The starting design is a 66-residue helical minibinder set against a ToxN/AbiQ family toxin from a type III toxin-antitoxin system of Bacillota. All structures and outcomes here are computer predictions, untested by experiment.

Target: MATKFKVYKLSKEFYQVCDWSVYNIPVKNGRPTLLLVLNDEKFPDSYCCIPISKDDDKNGKYRELSRTKKDLVHHVPEISKYDNYLLIQNMFFVHKDFIGDPFEVEGIEVEIKNEKRQREITKKVKKVDALLKKGTLKYVPREEVFKRQLQYLEEKKRTLSTV

Starting design: SMTIEEILVEVILLAYGDNPDETFNQGMDIFDKLIDVEDAGGDPEKLQKVRQQAEKLLADYLKQRQ

Folding the sequences together gives this model.
């Protein structure tokens, strides 16, 4: 069972569902994601996953975005020595069966324990979620991404039943 | 904390504002203020109307900046 505000990797099986690169999911095998629960009826048995990326390019892409379009990203120095950002704009829902191992830095599992920080993140996520639902912001096609997962699980279930 | 009517004035001022580079962030600040009024027990019908106006303003802004 996964823990809210804890950082996970997605399972290898998640990357077998389809080619995620077409959906604006910043996907590389083993990329860390922060797990939240939003209790959205469109996404049953799932976690809201917020990708984490370091801002290691020379232009400070996510630092600049945090200034000009606040709440779309959130600086998280708690993760590692790098300037890491939650990519709130790129949130998507992942079925619980695709949550992998906890993400570790130097053998330590990464979690955001500070309640003030959790409230800040939750407030930003709720605002951005509302804009994504209305189509005001368009990043990850979250319903299509979740549909692909359900189709994969249904096909897997059907294959096991025919044996 | 601000009243719903004061927040509506801010939405209107944002629509006529001459600082388009800050429109997104000012819109997100308005949403913060609406959340604060909602948490304090503000009138949900009035809140919804002001929220819808702010959302439309932000949607129009983002559409122009594509």
């Amino acid at each position: 069972m996964a823990t809210k505000f804890k950082v996970y990797k997605l399972s290898k099986e998640f990357y077998q569902v389809c080619d995620w690169s077409v959906y604006n999911i910043p996907v590389k095998n083993g990329r860390p994601t922060l797990l939240l629960v939003l209790n959205d009826e469109k996404f049953p048995d799932s976690y809201c996953c917020i990708p984490i990326s370091k801002d290691d390019d020379k232009n400070g892409k996510y630092r600049e975005l945090s200034r000009t379009k606040k709440d779309l990203v959130h600086h998280v120095p708690e993760i590692s020595k790098y300037d890491n950002y939650l990519l709130i704009q790129n949130m998507f829902f992942v079925h619980k069966d695709f949550i992998g191992d906890p993400f570790e830095v130097e053998g330590i599992e990464v979690e955001i324990k500070n309640e003030k920080r959790q409230r800040e993140i939750t407030k930003k996520v709720k605002k951005v979620d509302a804009l994504l639902k209305k189509g005001t912001l368009k990043y990850v096609p979250r319903e299509e991404v979740f549909k692909r997962q359900l189709q994969y699980l249904e096909e897997k279930k059907r294959t096991l039943s025919t044996v | 904390s601000m009243t719903i009517e004061e927040i509506l004035v801010e939405v209107i001022l944002l629509a006529y504002g001459d600082n388009p580079d800050e429109t997104f962030n000012q819109g997100m600040d308005i949403f913060d203020k609406l959340i604060d009024v909602e948490d304090a027990g503000g009138d949900p019908e009035k809140l919804q109307k002001v929220r819808q106006q702010a959302e439309k303003l932000l949607a129009d802004y983002l559409k122009q900046r594509q």

The binder leans mostly on helix 2. Its F24, M28, F31 and I35 lie across the target's K69 to L72 loop and the helix bearing K123, K127 and L131. N25 hydrogen-bonds to the target backbone at R67 and K70, while D29, D32 and D36 pair with target lysines. From helix 3, E55, L58 and L62 reach the target's K134, L131 and T136. Below, mutations are always in the binder, the residues they touch are the target's, and the parent is the best design so far.

If the binder carries D29W, it is predicted to bind less strongly. The helix 2 aspartate forms a salt bridge with K70, and with tryptophan there the binder has no reliable placement. Trading a complementary charge for a bulky ring is the likely cost.

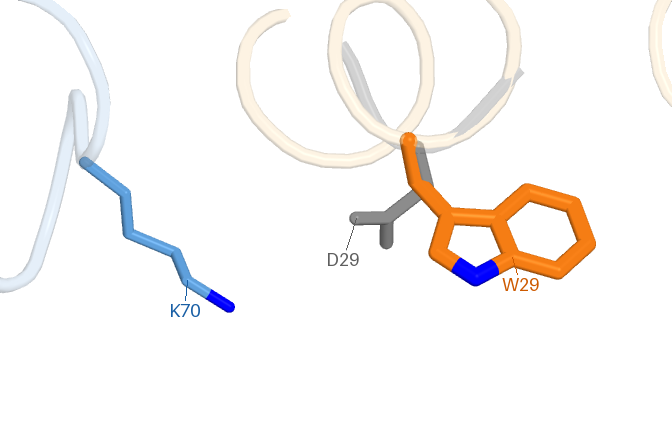
D29W beside target K70, with the old side chain gray, the new one orange and target residues blue. Each close-up shows one of several predicted models, with close polar atoms joined by dashes; the description keeps to bonds found in a majority of the models.

After L58I, the binder is expected to hold on about as tightly as the parent. This helix 3 leucine rests on L131, whereas isoleucine only grazes T136, so the original contact seems to matter little.

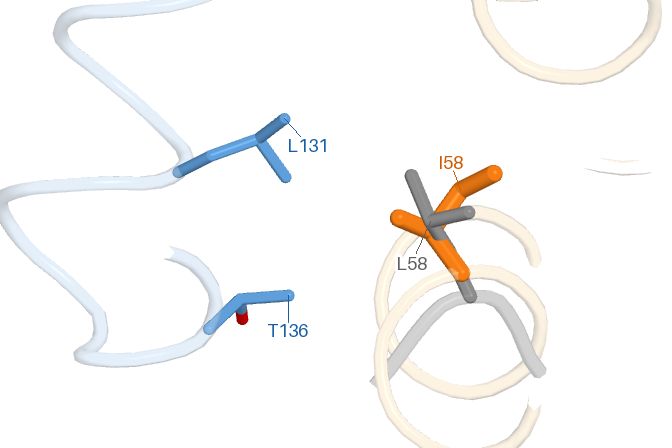
L58I with target L131 and T136.

Predicted binding with M28Y improves. Tyrosine keeps the methionine's contacts with D71, K127 and L131 but leaves K70, and the binder shifts. V9 on helix 1 now meets A130, L131 and K134, while N25 loses its backbone hydrogen bonds and F31 leaves L131. The gain may owe more to this new seating than to the ring itself. This design becomes the parent.

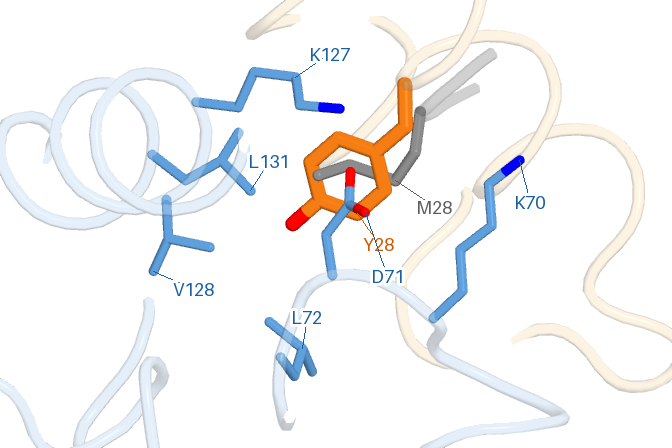
M28Y amid target K70, D71, L72, K127, V128 and L131.

The computed affinity with F31A trails the parent's by a wide margin. The phenylalanine covers K127 and A130, and the alanine design finds no dependable position on the target. A methyl group probably cannot replace the ring's cover of A130 and the lysine's hydrocarbon stem.

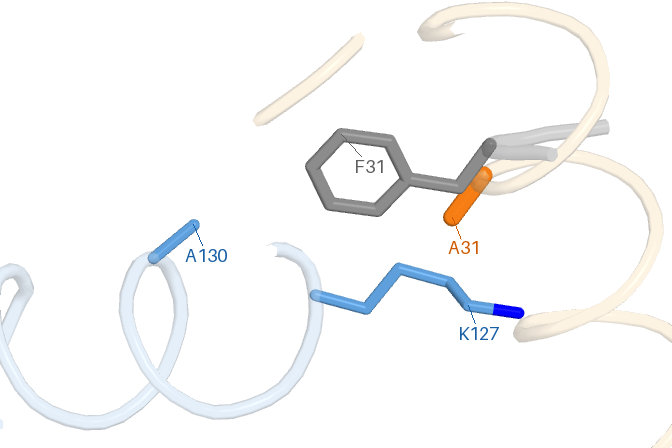
F31A next to target K127 and A130.

With D21N, the binder is predicted to bind more strongly. This loop residue gives up a salt bridge with K69 and only brushes T68 and K69. In exchange, Y16 settles against K69, Y28 reaches K70 and N25 regains its hydrogen bond to the K70 backbone, though I35 and D39 lose K126. A neutral amide may let the target's loop fit more closely. D21N is carried forward.

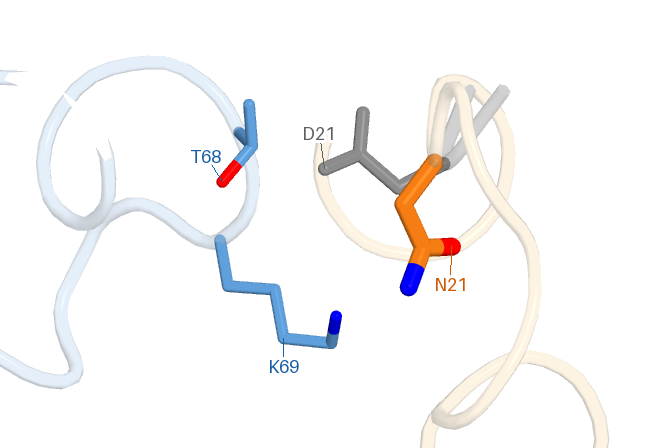
D21N near target T68 and K69.

After F31R and D36V together, the modelled hold is far looser than the parent's, and no clear binding mode emerges. Arginine puts a positive charge where the ring lay against K127 and A130, and valine cannot make the aspartate's salt bridges with R119 and K123. Both plausibly suit this basic helix poorly, but their effects cannot be separated.

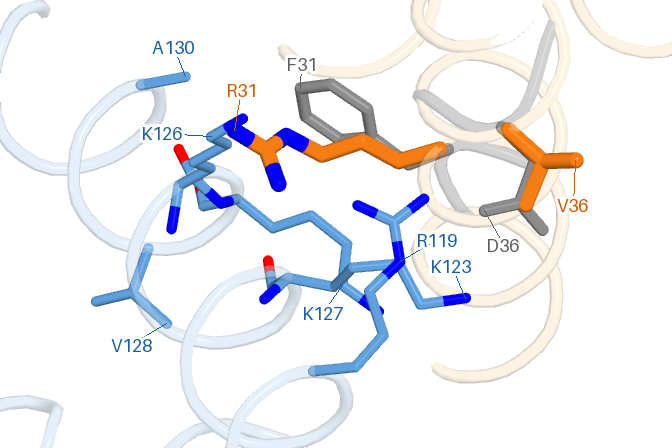
F31R and D36V, laid onto the parent's pose, with target R119, K123, K126, K127, V128 and A130.

Predicted binding with E45A holds. Neither glutamate nor alanine at this helix 3 position makes lasting contact with the target, and the parent stays.

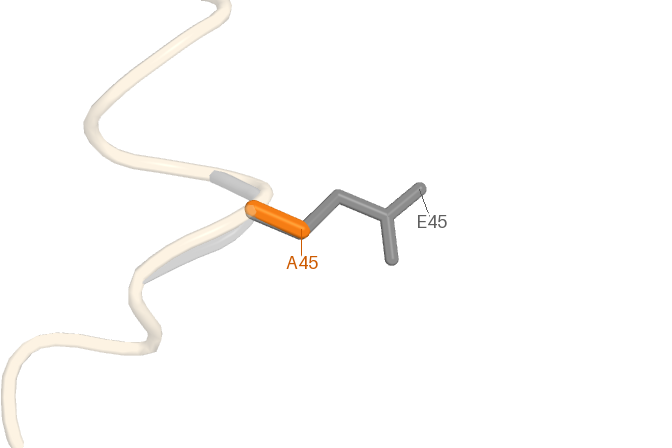
E45A, with no target residue near enough to draw.

The affinity expected from L13H falls short of the parent's. The helix 1 leucine nestles among L131, K134 and L137. Histidine keeps K134 and hydrogen-bonds to T136, but leaves both target leucines. V9 also loses A130 and L131, and Y16 its hydrogen bond to Y139. The new contacts, including an E10 salt bridge with K134, apparently do not repay the lost hydrophobic packing.

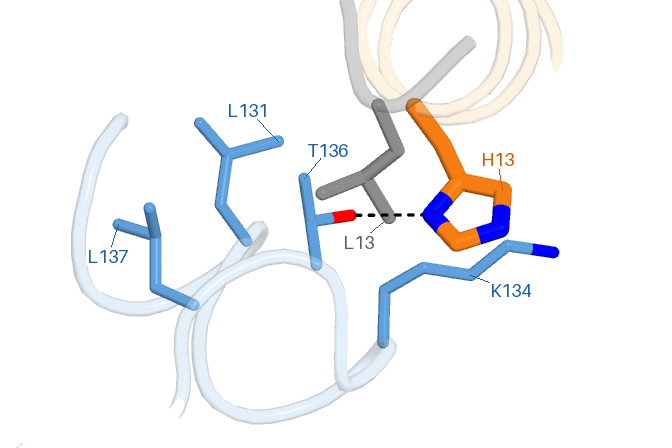
L13H among target L131, K134, T136 and L137.

If the binder takes E5Q and Y28M, it is predicted to bind more strongly. Residue 5, on helix 1, only skims A130 either way. The restored methionine keeps the tyrosine's contacts with K70, D71, K127 and L131 and adds a backbone hydrogen bond to K127. F24 gains L131, and D32 gains K123 while coming close to the like-charged D71. Methionine may fit better in this background, or losing the charge at position 5 may help; neither is tested alone. Both pass into the new parent.

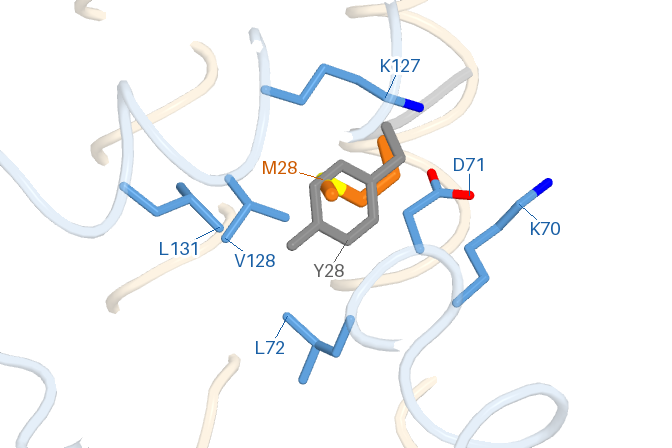
Y28M amid target K70, D71, L72, K127, V128 and L131.

After L13I, the predicted grip is about as tight as the parent's. Isoleucine keeps L131 and K134 and swaps L137 for T136, while F24 slips off L131. An aliphatic side chain of the same size seems to serve equally well, and the parent keeps leucine.

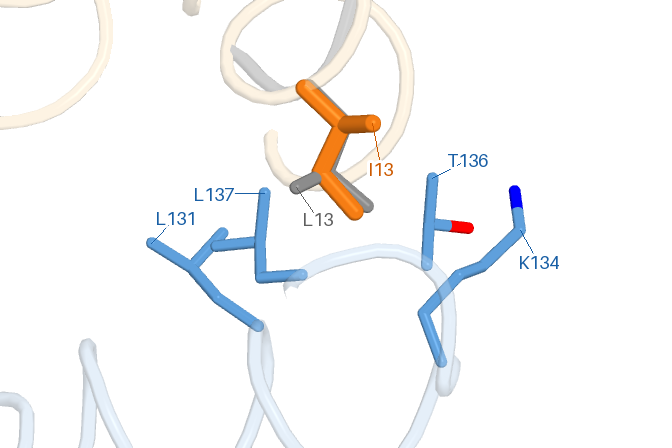
L13I among target L131, K134, T136 and L137.

Computed binding with F31Q worsens. Glutamine still lies along K127 but misses A130. Together with the alanine result, this suggests that the site wants a broad nonpolar surface, which an amide cannot supply.

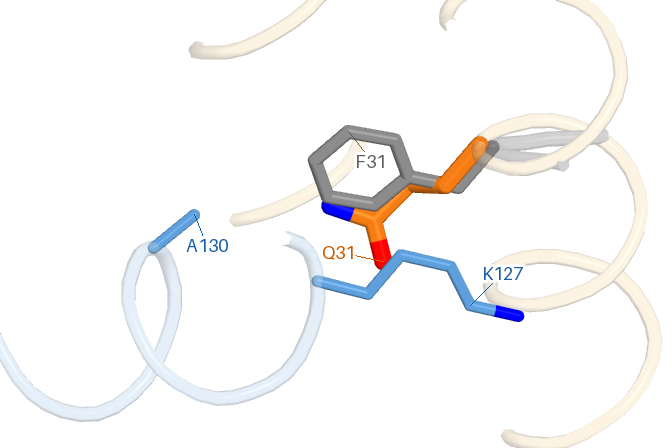
F31Q next to target K127 and A130.

The affinity predicted for F24R with M28R is far below the parent's. F24 had rested on K69, L72 and L131, and M28 had bridged the target's loop and helix. Neither arginine keeps a stable contact. Y16 leaves K69 and N25 loses its backbone hydrogen bonds, with only outlying gains at K126 and K134. Positive charges are probably unwelcome in this lysine-rimmed hydrophobic patch, though neither mutation can be singled out.

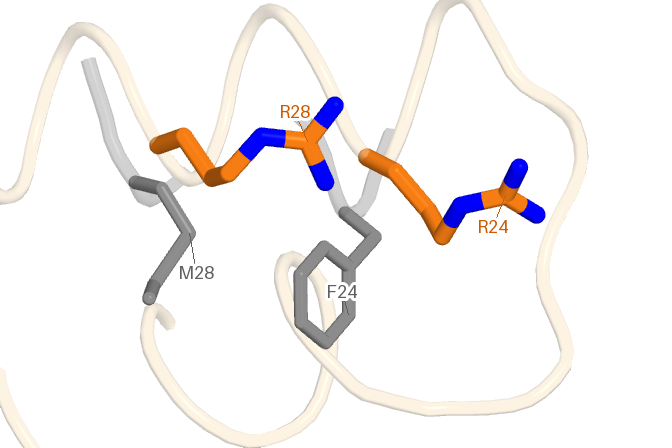
F24R and M28R, with the old binder laid onto the new pose and no target residue near enough to draw.

With L13S and F24I, the binder is expected to bind much less strongly, and it has no well-defined position on the target. In the parent both residues touch L131, with L13 also on K134 and L137, and F24 on K69 and L72. Serine is small and polar and isoleucine lacks the ring's reach, so the pair likely strips packing from both sides of L131.

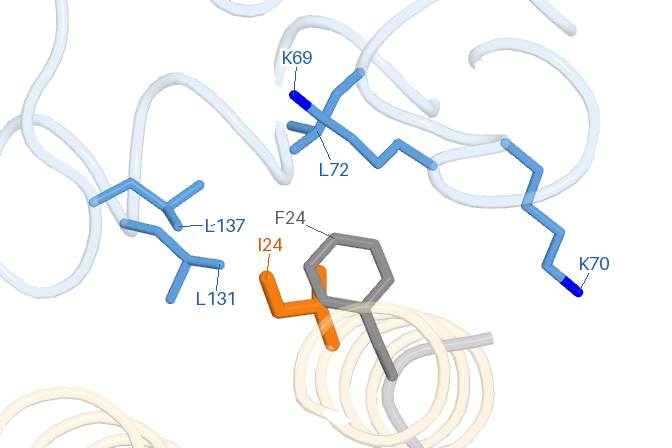
F24I with target K69, K70, L72, L131 and L137.

After Q5N and L13A, the modelled hold is far looser than the parent's. Neither new residue stays in touch with the target. The binder shifts, and V9 comes away from A130, L131 and K134 as E55 meets K134. Since Q5 only skimmed A130, losing the leucine's bulk is the likelier cause, although this design does not isolate it.

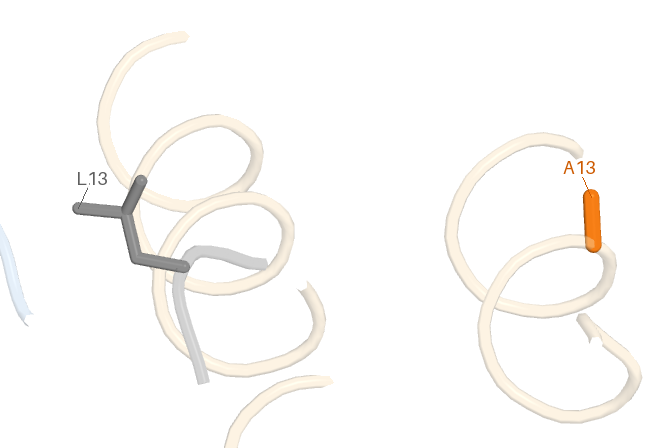
L13A, with the old binder laid onto the new pose and no target residue near enough to draw.

Predicted binding with I35F is about unchanged. The ring adds K126 to the isoleucine's contacts with K123 and K127, but F24 loses L131, and D36 and D39 lose their salt bridges with R119. Gains and losses may cancel, and the mutation is not kept.

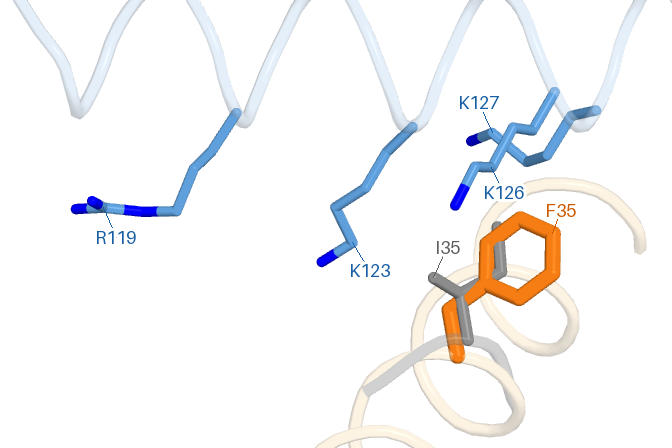
I35F with target R119, K123, K126 and K127.

The computed affinity with D32Q and D39Q roughly equals the parent's. Q32 stays against K123, replaces a salt bridge to K127 with a hydrogen bond, and removes the like-charge pairing with D71. Q39 only grazes K123, and both it and D36 lose R119. Relief near D71 may offset the lost attraction, or these salt bridges may be worth little. The parent stands.

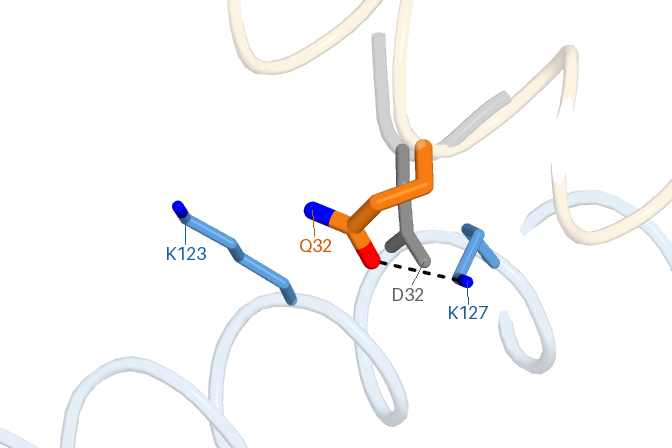
D32Q beside target K123 and K127.

If the binder carries D36E, it is predicted to bind about as strongly. The longer acid keeps the salt bridge with K123 but not R119, while D39 also loses R119 and D32 eases off K123. Again R119 looks dispensable, and the parent is unchanged.

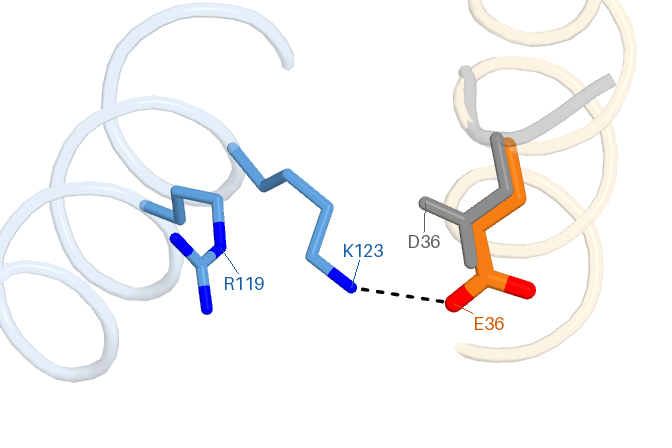
D36E beside target R119 and K123.

After Y16I, the expected hold is about as tight as the parent's. The helix 1 tyrosine lies against K69, L137 and Y139 and hydrogen-bonds to Y139. Isoleucine keeps K69 and L137 and gains a backbone hydrogen bond with K69, while F24 loses L131. The link to Y139 appears replaceable, but the mutation brings no gain.

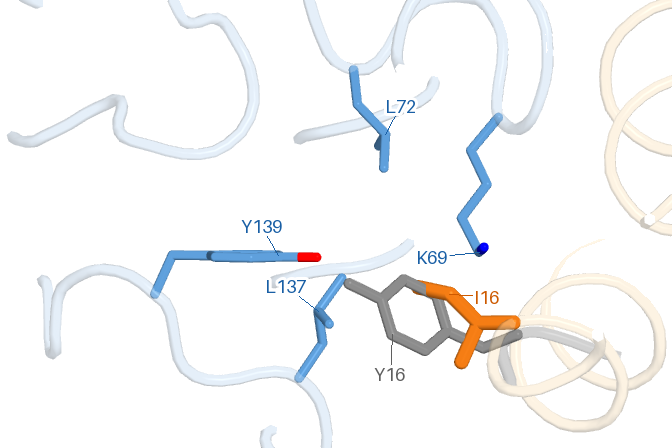
Y16I with target K69, L72, L137 and Y139.

The best design overall is the one made by E5Q and Y28M, which is predicted to bind far better than the start, with a confidently modelled interface. Position 28 has returned to methionine, so only E5Q and D21N distinguish it from the start. Each removes a negative charge at the margin of an interface now carried by helices 1 and 2.

Final design: SMTIQEILVEVILLAYGDNPNETFNQGMDIFDKLIDVEDAGGDPEKLQKVRQQAEKLLADYLKQRQ

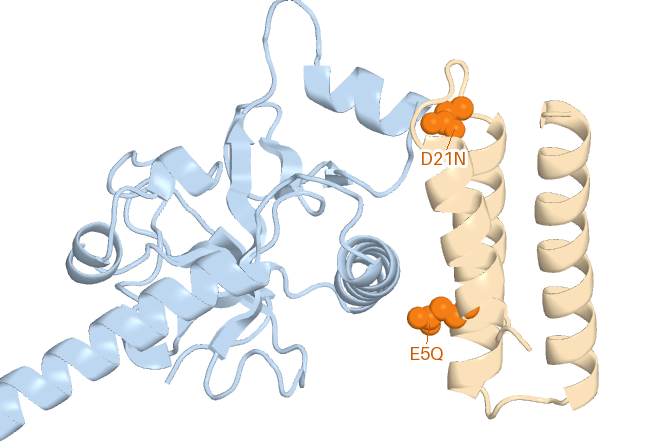
The final complex, with the target pale blue, the binder pale orange and side chains that differ from the start as orange spheres.

The predictions favor a hydrophobic face centered on the target's L131, supplied by the binder's V9, I12, L13, F24 and M28, with F31 covering the target's K127 and A130. On the binder, they favor phenylalanine at 31 and leucine or isoleucine at 13. Methionine or tyrosine works at 28, and F24 is best retained, though it was only changed in pairs. Position 16 accepts tyrosine or isoleucine, and 35 isoleucine or phenylalanine.

Around that face, they favor keeping D29 opposite the target's K70, N25 against the loop backbone and a neutral amide at 21. More salt bridges are not automatically better, even on this lysine-rich surface: those from 32 and 39 can go together, and 36 takes either acid. The changes to avoid are small or polar residues at 13 and 31, tryptophan at 29, and arginines within the hydrophobic face.